Substitutions in a nanobody designed against a Thiomicrorhabdus acyl-CoA-binding protein

The starting design is a 119-residue nanobody (VHH) modelled against a largely helical surface of an acyl-CoA-binding protein from Thiomicrorhabdus, possibly one domain of the full protein. All structures and binding changes are computed predictions, not measurements.

Target sequence: MSTPEPQNLSEALELYNDLYALTSQTQGFPYAEECLLSALYRQATIGDCIGSRPSRKEYFERHKFDVWHELKGMPQEDAEVLFIQELMRVNQELTQTIETTAA

Starting nanobody: QVKLQESGGGLVQPGESLTLSCAVSVRLSGFYIVGWYRQAPGKQREMVASIWLKGLAFYLDSVKGRFTVSRDNTKNTVKLQMNSLKPEDTAIYYCNAVRVSSGTLYDYWGQGTQVTVSS

Co-folded model of the target and the binder:
Amino acid sequence: MSTPEPQNLSEALELYNDLYALTSQTQGFPYAEECLLSALYRQATIGDCIGSRPSRKEYFERHKFDVWHELKGMPQEDAEVLFIQELMRVNQELTQTIETTAA
Amino acid sequence: QVKLQESGGGLVQPGESLTLSCAVSVRLSGFYIVGWYRQAPGKQREMVASIWLKGLAFYLDSVKGRFTVSRDNTKNTVKLQMNSLKPEDTAIYYCNAVRVSSGTLYDYWGQGTQVTVSS
Repeated sequence: MSTPEPQNLSEALELYNDLYALTSQTQGFPYAEECLLSALYRQATIGDCIGSRPSRKEYFERHKFDVWHELKGMPQEDAEVLFIQELMRVNQELTQTIETTAA
Repeated sequence: QVKLQESGGGLVQPGESLTLSCAVSVRLSGFYIVGWYRQAPGKQREMVASIWLKGLAFYLDSVKGRFTVSRDNTKNTVKLQMNSLKPEDTAIYYCNAVRVSSGTLYDYWGQGTQVTVSS
């Protein structure tokens, strides 16, 4: 069953949360994709990276921060569009994998 | 008109390597994301590898460690190094480039190049 494309960031966040919850019952949300989606969301809502880089012991938070830093200069409206596109790609990939496993 | 042209596909044995190349007719630096998708017969097209403007790369889980994507903005070329090829890598491989401007996304595709890994 196909998921309608979100029309804005708020709808996209709802879909992200649903996917996150769905993946908690399997292999978890894919790591690299979660870092990218986190970074795009921050770029869309805040803009360029701010704050201090997390310590080396906080591996996941540090990686998310580093990906956000790499997006410096991307306009917020472009980040929103890319967040939605990447989310739909991840949704398609995860839905295909879950359907195959459940069959 | 943006044109993407793939090359480097072919027939190989399991365990062998191939390098795919994509020539882009305009400045590559204008694209946030470039990369490679593939489509096997009877399957949906899937992202294999993408590389973002700042060099950040993402890969399909089944190809991690075997495939490497790169972009050369000065030569307007995107490459996919495919090592340790397996029969399940058999597909048409498509070059893809994404440009976003003023909240509008522009998505460009090549014609595809066949990669066949004998079973």

Numbering is sequential along each chain. In CDR1, Y32 lies against the target's M74, D78 and L82 and hydrogen-bonds to D78. In CDR2, W52 contacts target L36 and L40, K54 meets E70, L56 meets V67, and F58 covers A32 and L36. In CDR3, V100 rests on target D78, V81 and L82, L105 touches V81 and Q85, and the backbone of S102 and G103 hydrogen-bonds to D78. From the framework, M47 reaches target R89, and Q44 hydrogen-bonds to Q92 and Q96.

Each mutant is made from, and compared with, the best design so far, called the template. Substitutions are always in the nanobody.

Mutant 1. W52Y and K54R, both in CDR2, are predicted to diminish binding. In the template, W52 lies on target L36 and L40, and K54 lies against E70. The mutant has no reliable pose, so its contacts are unknown. Arginine keeps the positive charge, whereas tyrosine offers the leucines a smaller, more polar ring and may be the costlier change.

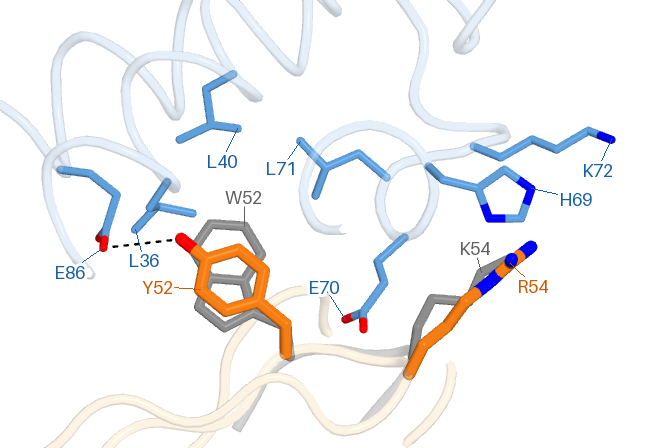
W52Y and K54R near target L36, L40 and E70, with old side chains in gray, new ones in orange and target residues in blue. Dashes in these pictures mark polar contacts in a single prediction; the text counts only contacts that most of the models share.

Mutant 2. With L56V in CDR2 and G103Q and L105F in CDR3, predicted affinity is far lower, and the nanobody cannot be placed with confidence. Valine shortens the side chain that reaches target V67, and phenylalanine enlarges the one on V81 and Q85. Glutamine may disturb the turn that lets the G103 backbone bond to target D78.

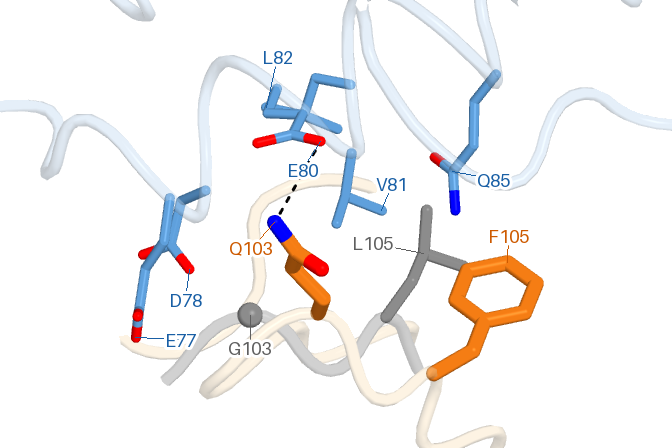
L105F and G103Q beside target D78, V81 and Q85.

Mutant 3. The combination of V34A in CDR1 and L105Y in CDR3 ranks better and becomes the template. Y105 keeps the leucine's contacts with target V81 and Q85 and adds L82, while W52 gains a contact with target E86. A broad ring with a polar tip plausibly suits this mix of aliphatic and amide side chains. Position 34 has no stable target contact before or after, though an indirect contribution cannot be excluded.

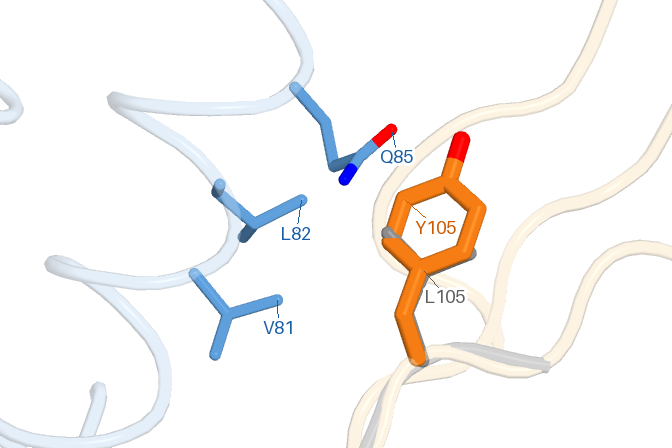
L105Y with target V81, L82 and Q85.

Mutant 4. Y32W in CDR1, together with S101R and S102D in CDR3, sharply decreases predicted affinity. No dependable pose remains. Tryptophan lacks the hydroxyl with which Y32 probably bonds to target D78, and it needs more room between M74 and L82. Both serines only graze the target, but an aspartate at 102 could be repelled by target E77 and D78.

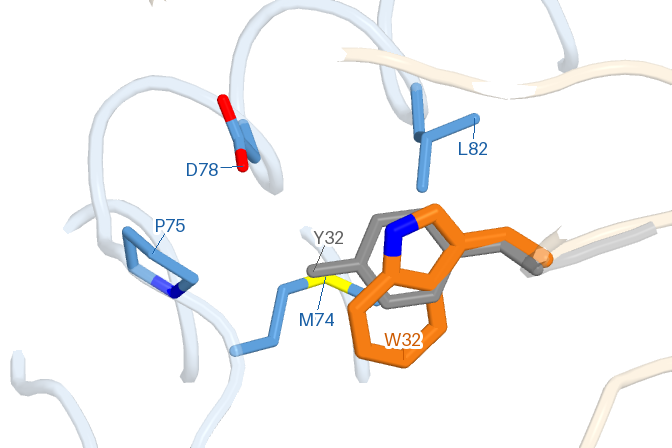
Y32W near target M74, D78 and L82.

Mutant 5. The CDR3 pair G103F and Y105K ranks far worse, with an uncertain pose. Phenylalanine adds bulk where the glycine backbone approaches target D78. Lysine replaces the ring lying across target V81, L82 and Q85 with a flexible, charged chain. Either could unseat the loop.

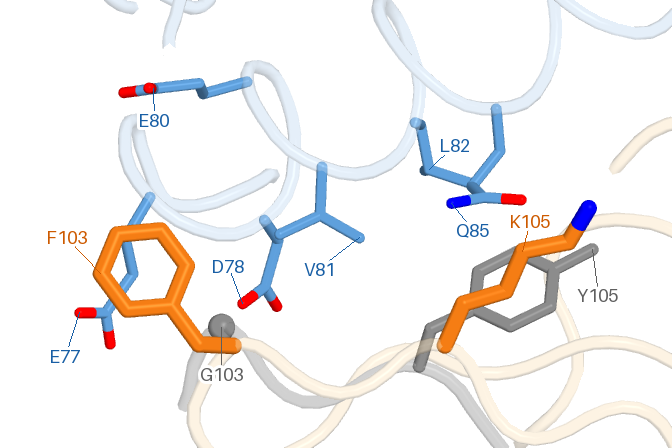
G103F and Y105K laid onto the template's pose, near target D78, V81, L82 and Q85.

Mutant 6. L56F, A57V and F58V, all in CDR2, are predicted to boost binding, and all are carried forward. Where L56 touches only target V67, F56 also covers A32 and L36. Position 58 gives up A32 and L36 and keeps E33, while V57 brushes A32, a slight contact that alanine lacks. The aromatic ring in effect moves from 58 to 56, where it may span the hydrophobic patch better. The substitutions are tested only as a group.

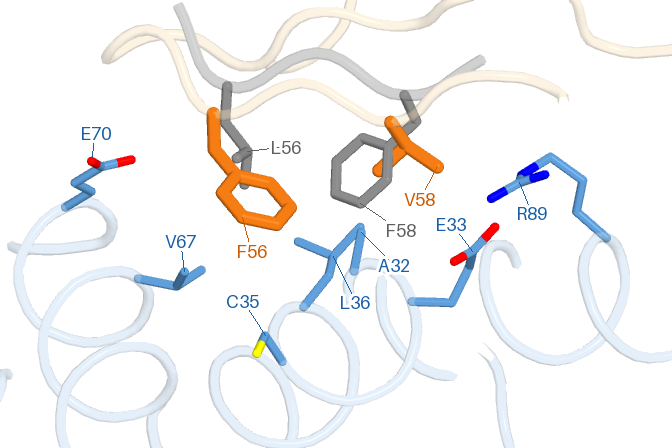
L56F and F58V with target A32, E33, L36 and V67.

Mutant 7. Predicted affinity is much lower with G103L and Y105G in CDR3, and the binding geometry is unresolved. The glycine effectively changes places: leucine may crowd the backbone bond to target D78, while position 105 has no side chain left to cover V81, L82 and Q85.

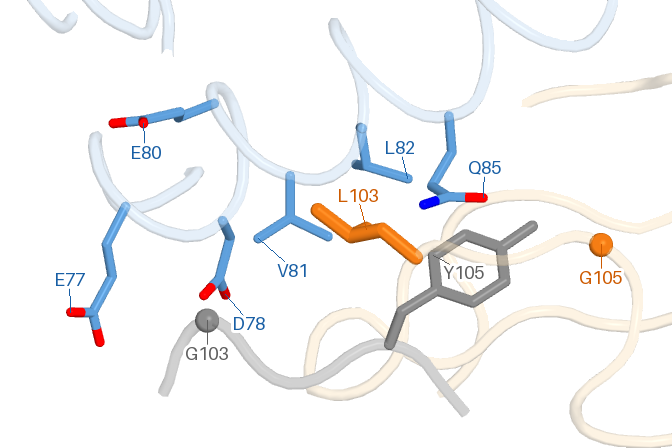
G103L and Y105G laid onto the template's pose, near target D78, V81, L82 and Q85.

Mutant 8. Y32R in CDR1 with Y105G in CDR3 is predicted to diminish binding greatly, leaving no trustworthy pose. Arginine could in principle pair with target D78, but it lacks the ring that Y32 sets against M74 and L82. With Y105 also gone, both tyrosines that contact target L82 are lost.

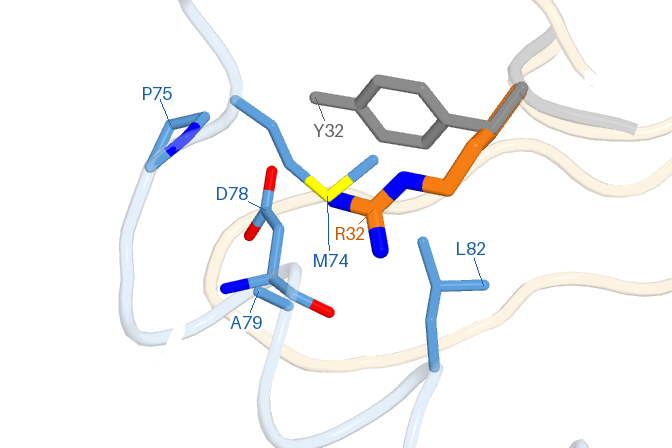
Y32R laid onto the template's pose, near target M74, D78 and L82.

Mutant 9. V58L in CDR2, combined with V100H and Y105W in CDR3, ranks far worse and yields no well-defined complex. All are enlargements, at 58 next to target E33 and at 100 and 105 over V81 and L82. Because the CDR3 positions share this surface, histidine and tryptophan may compete for space.

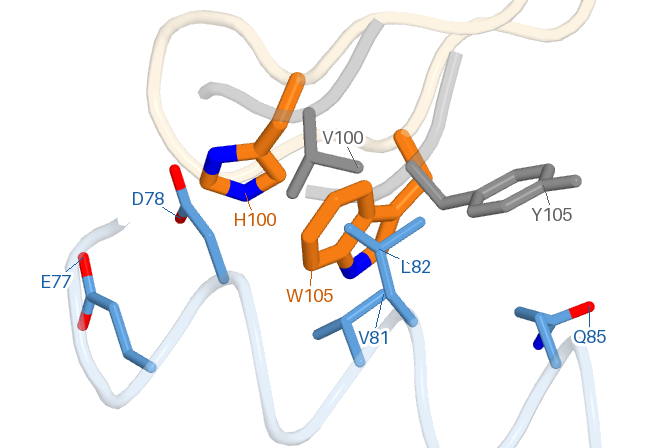
Y105W and V100H laid onto the template's pose, near target D78, V81, L82 and Q85.

Mutant 10. With V100S, S101R and S102L in CDR3, predicted affinity decreases steeply and the pose becomes unreliable. Serine removes much of the nonpolar surface that V100 presents to target V81 and L82. The larger residues at 101 and 102 may also distort the loop, which in this template bonds to target D78 through the S102 backbone.

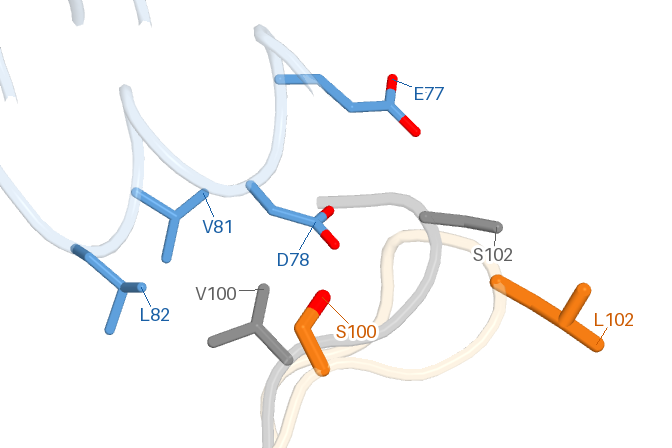
V100S and S102L laid onto the template's pose, near target D78, V81 and L82.

Mutant 11. Y32E in CDR1 and S102G in CDR3 give a far lower predicted affinity, without a credible pose. Both original residues hydrogen-bond to target D78. Glutamate brings a like charge to that aspartate and removes the ring from M74 and L82. Glycine could retain the backbone bond at 102 but may loosen the loop.

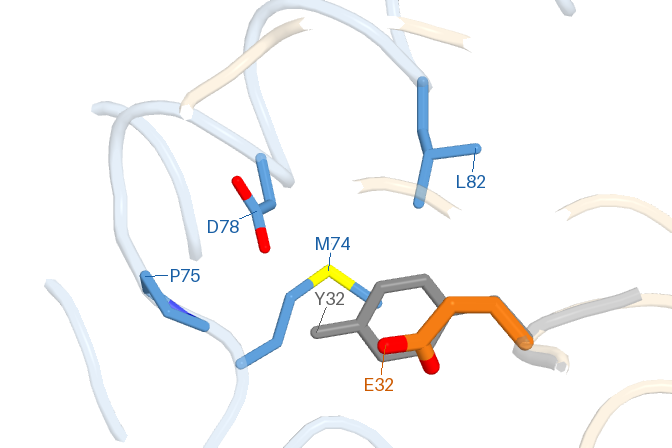
Y32E laid onto the template's pose, near target M74, D78 and L82.

Mutant 12. Y59R in CDR2, with S102L and G103M in CDR3, is predicted to diminish binding severely. The nanobody's placement is uncertain. Y59 has only a glancing contact with target E33, so the likelier cause lies in CDR3, where bulky side chains are added to both residues whose backbone bonds to target D78.

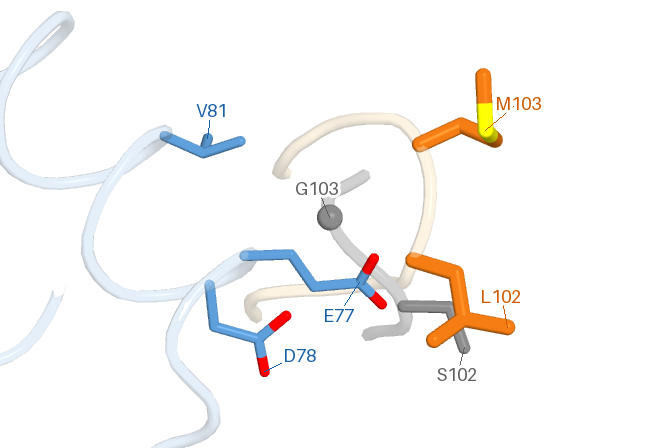
S102L and G103M laid onto the template's pose, near target E77, D78 and V81.

Mutant 13. Predicted affinity increases with G30D in CDR1 and G55S in CDR2, and this mutant becomes the template. Neither glycine has a persistent target contact. D30 has none either, but S55 forms a hydrogen bond to target E70, a natural partner for a hydroxyl. Nearby, K54 loses its contact with E70, and L53 gains one with target L71. This local rearrangement may explain the gain, although G55S is not tested alone.

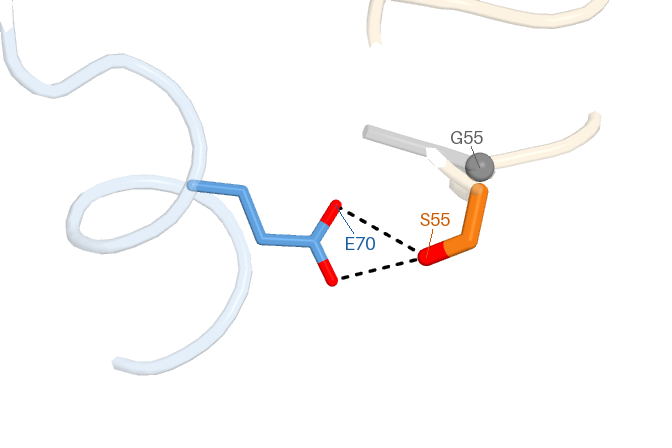
G55S with target E70.

Mutant 14. The CDR2 set W52Y, S55G and F56L ranks much worse and has no dependable pose. S55G and F56L restore starting residues, presumably giving up the bond to target E70 and the ring over A32, L36 and V67. W52, which here contacts target L36, L40, L82 and E86, shrinks to tyrosine. As mutant 1 shares W52Y, the indole may be important.

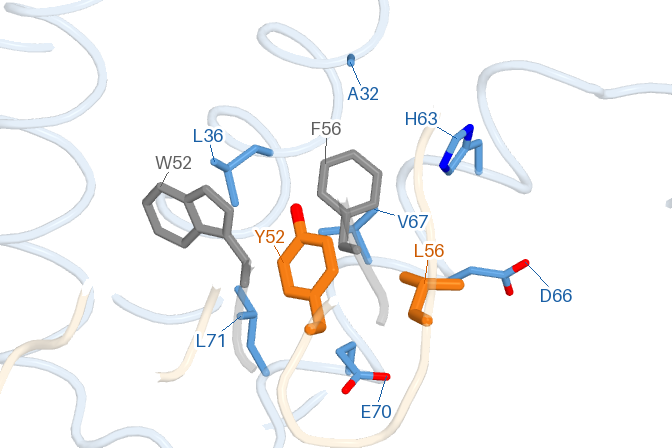
W52Y and F56L near target A32, L36, V67 and E70.

Mutant 15. L53G in CDR2 and Y105H in CDR3 lead to a large decrease in predicted affinity, and the complex is poorly defined. Glycine removes the side chain that meets target L71. Histidine keeps a ring at 105, but a smaller, more polar one that probably covers target V81 and L82 less well.

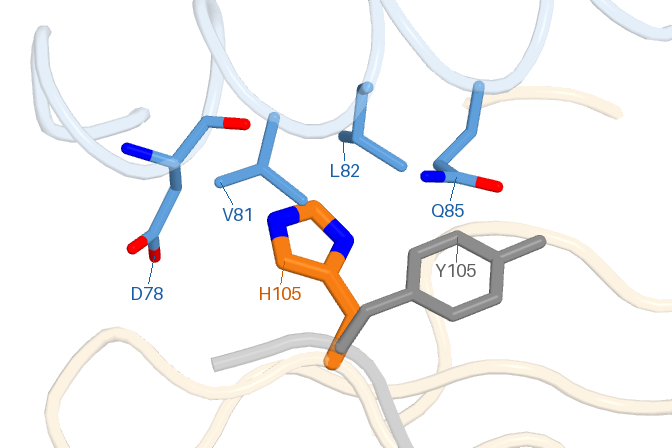
Y105H laid onto the template's pose, near target V81, L82 and Q85.

Mutant 16. With V58H in CDR2 and Y105H in CDR3, predicted affinity is far lower and no reliable pose emerges. V58 rests against target E33, and a ring here might crowd the neighbouring F56. The recurrence of Y105H suggests that histidine is a poor match for target V81, L82 and Q85, though each test includes another substitution.

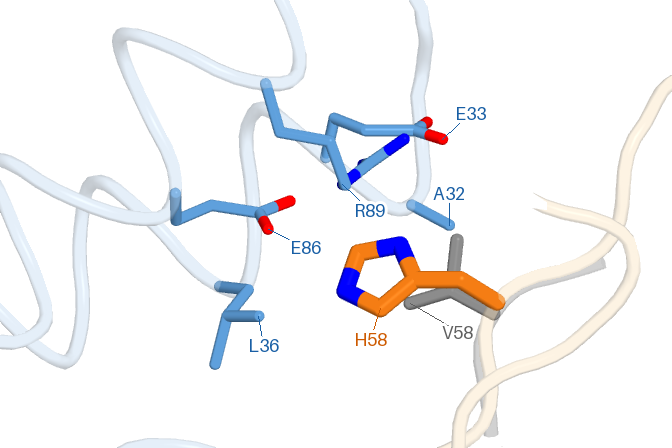
V58H near target A32, E33 and L36.

Mutant 17. Y32N in CDR1, with V100S and S102Y in CDR3, ranks far worse, and its orientation on the target is uncertain. Asparagine and serine offer little nonpolar surface to replace that of Y32 and V100 on target M74, V81 and L82. Asparagine may also be too short to reach D78, while tyrosine adds bulk where S102 skims target E77 and D78.

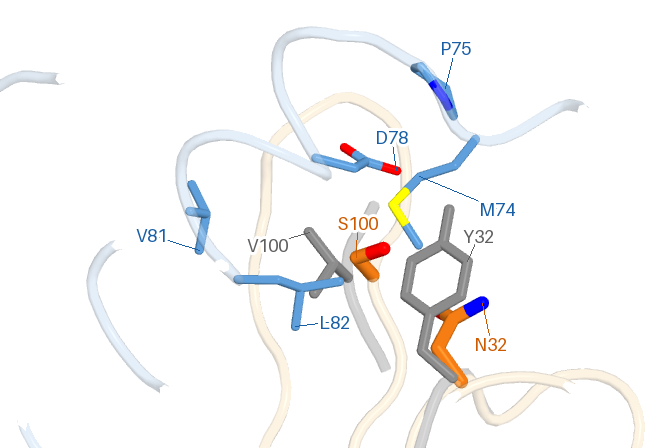
Y32N and V100S laid onto the template's pose, near target M74, D78, V81 and L82.

The best design is mutant 13, which carries G30D, V34A, G55S, L56F, A57V, F58V and L105Y. Its predicted affinity is far higher than that of the starting design, and its interface is modelled with confidence.

Final nanobody: QVKLQESGGGLVQPGESLTLSCAVSVRLSDFYIAGWYRQAPGKQREMVASIWLKSFVVYLDSVKGRFTVSRDNTKNTVKLQMNSLKPEDTAIYYCNAVRVSSGTYYDYWGQGTQVTVSS

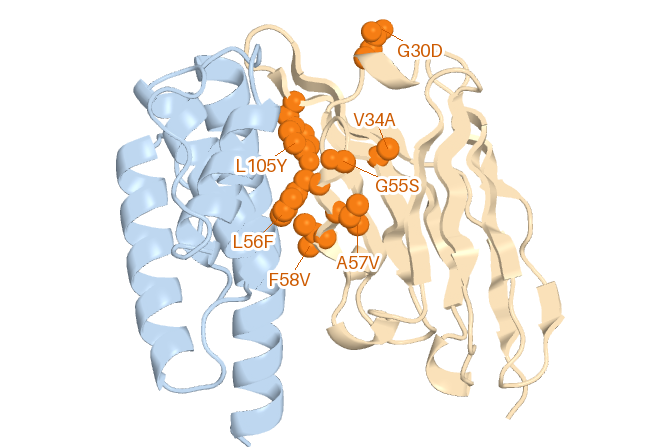
The final complex, with the target in pale blue, the nanobody in pale orange and side chains that differ from the start as orange spheres.

For this target, the predictions favor nonpolar cover of two hydrophobic patches, with neutral hydrogen-bond donors for the acidic residues beside them. On the patch formed by target M74, V81 and L82, they favor tyrosine at nanobody positions 32 and 105 and a compact valine at 100. Target D78 accepts hydrogen bonds from Y32 and the G103 backbone, so a glycine at 103 and a small serine at 102 appear worth keeping.

On the patch formed by target A32, L36, L40 and V67, the predictions favor tryptophan at nanobody position 52 and phenylalanine at 56, accompanied by valine at 58 against target E33. At the margins, S55 bonds to target E70, L53 meets L71, and framework M47 rests on R89.

The changes to avoid, by these predictions, are replacing Y32 or Y105, shrinking W52, making position 100 polar, and adding bulk or negative charge to CDR3 near target D78. Added positive charge brings no predicted gain in the combinations tried, despite the acidic surface. Because every mutant combines substitutions, these preferences are inferences from recurring patterns.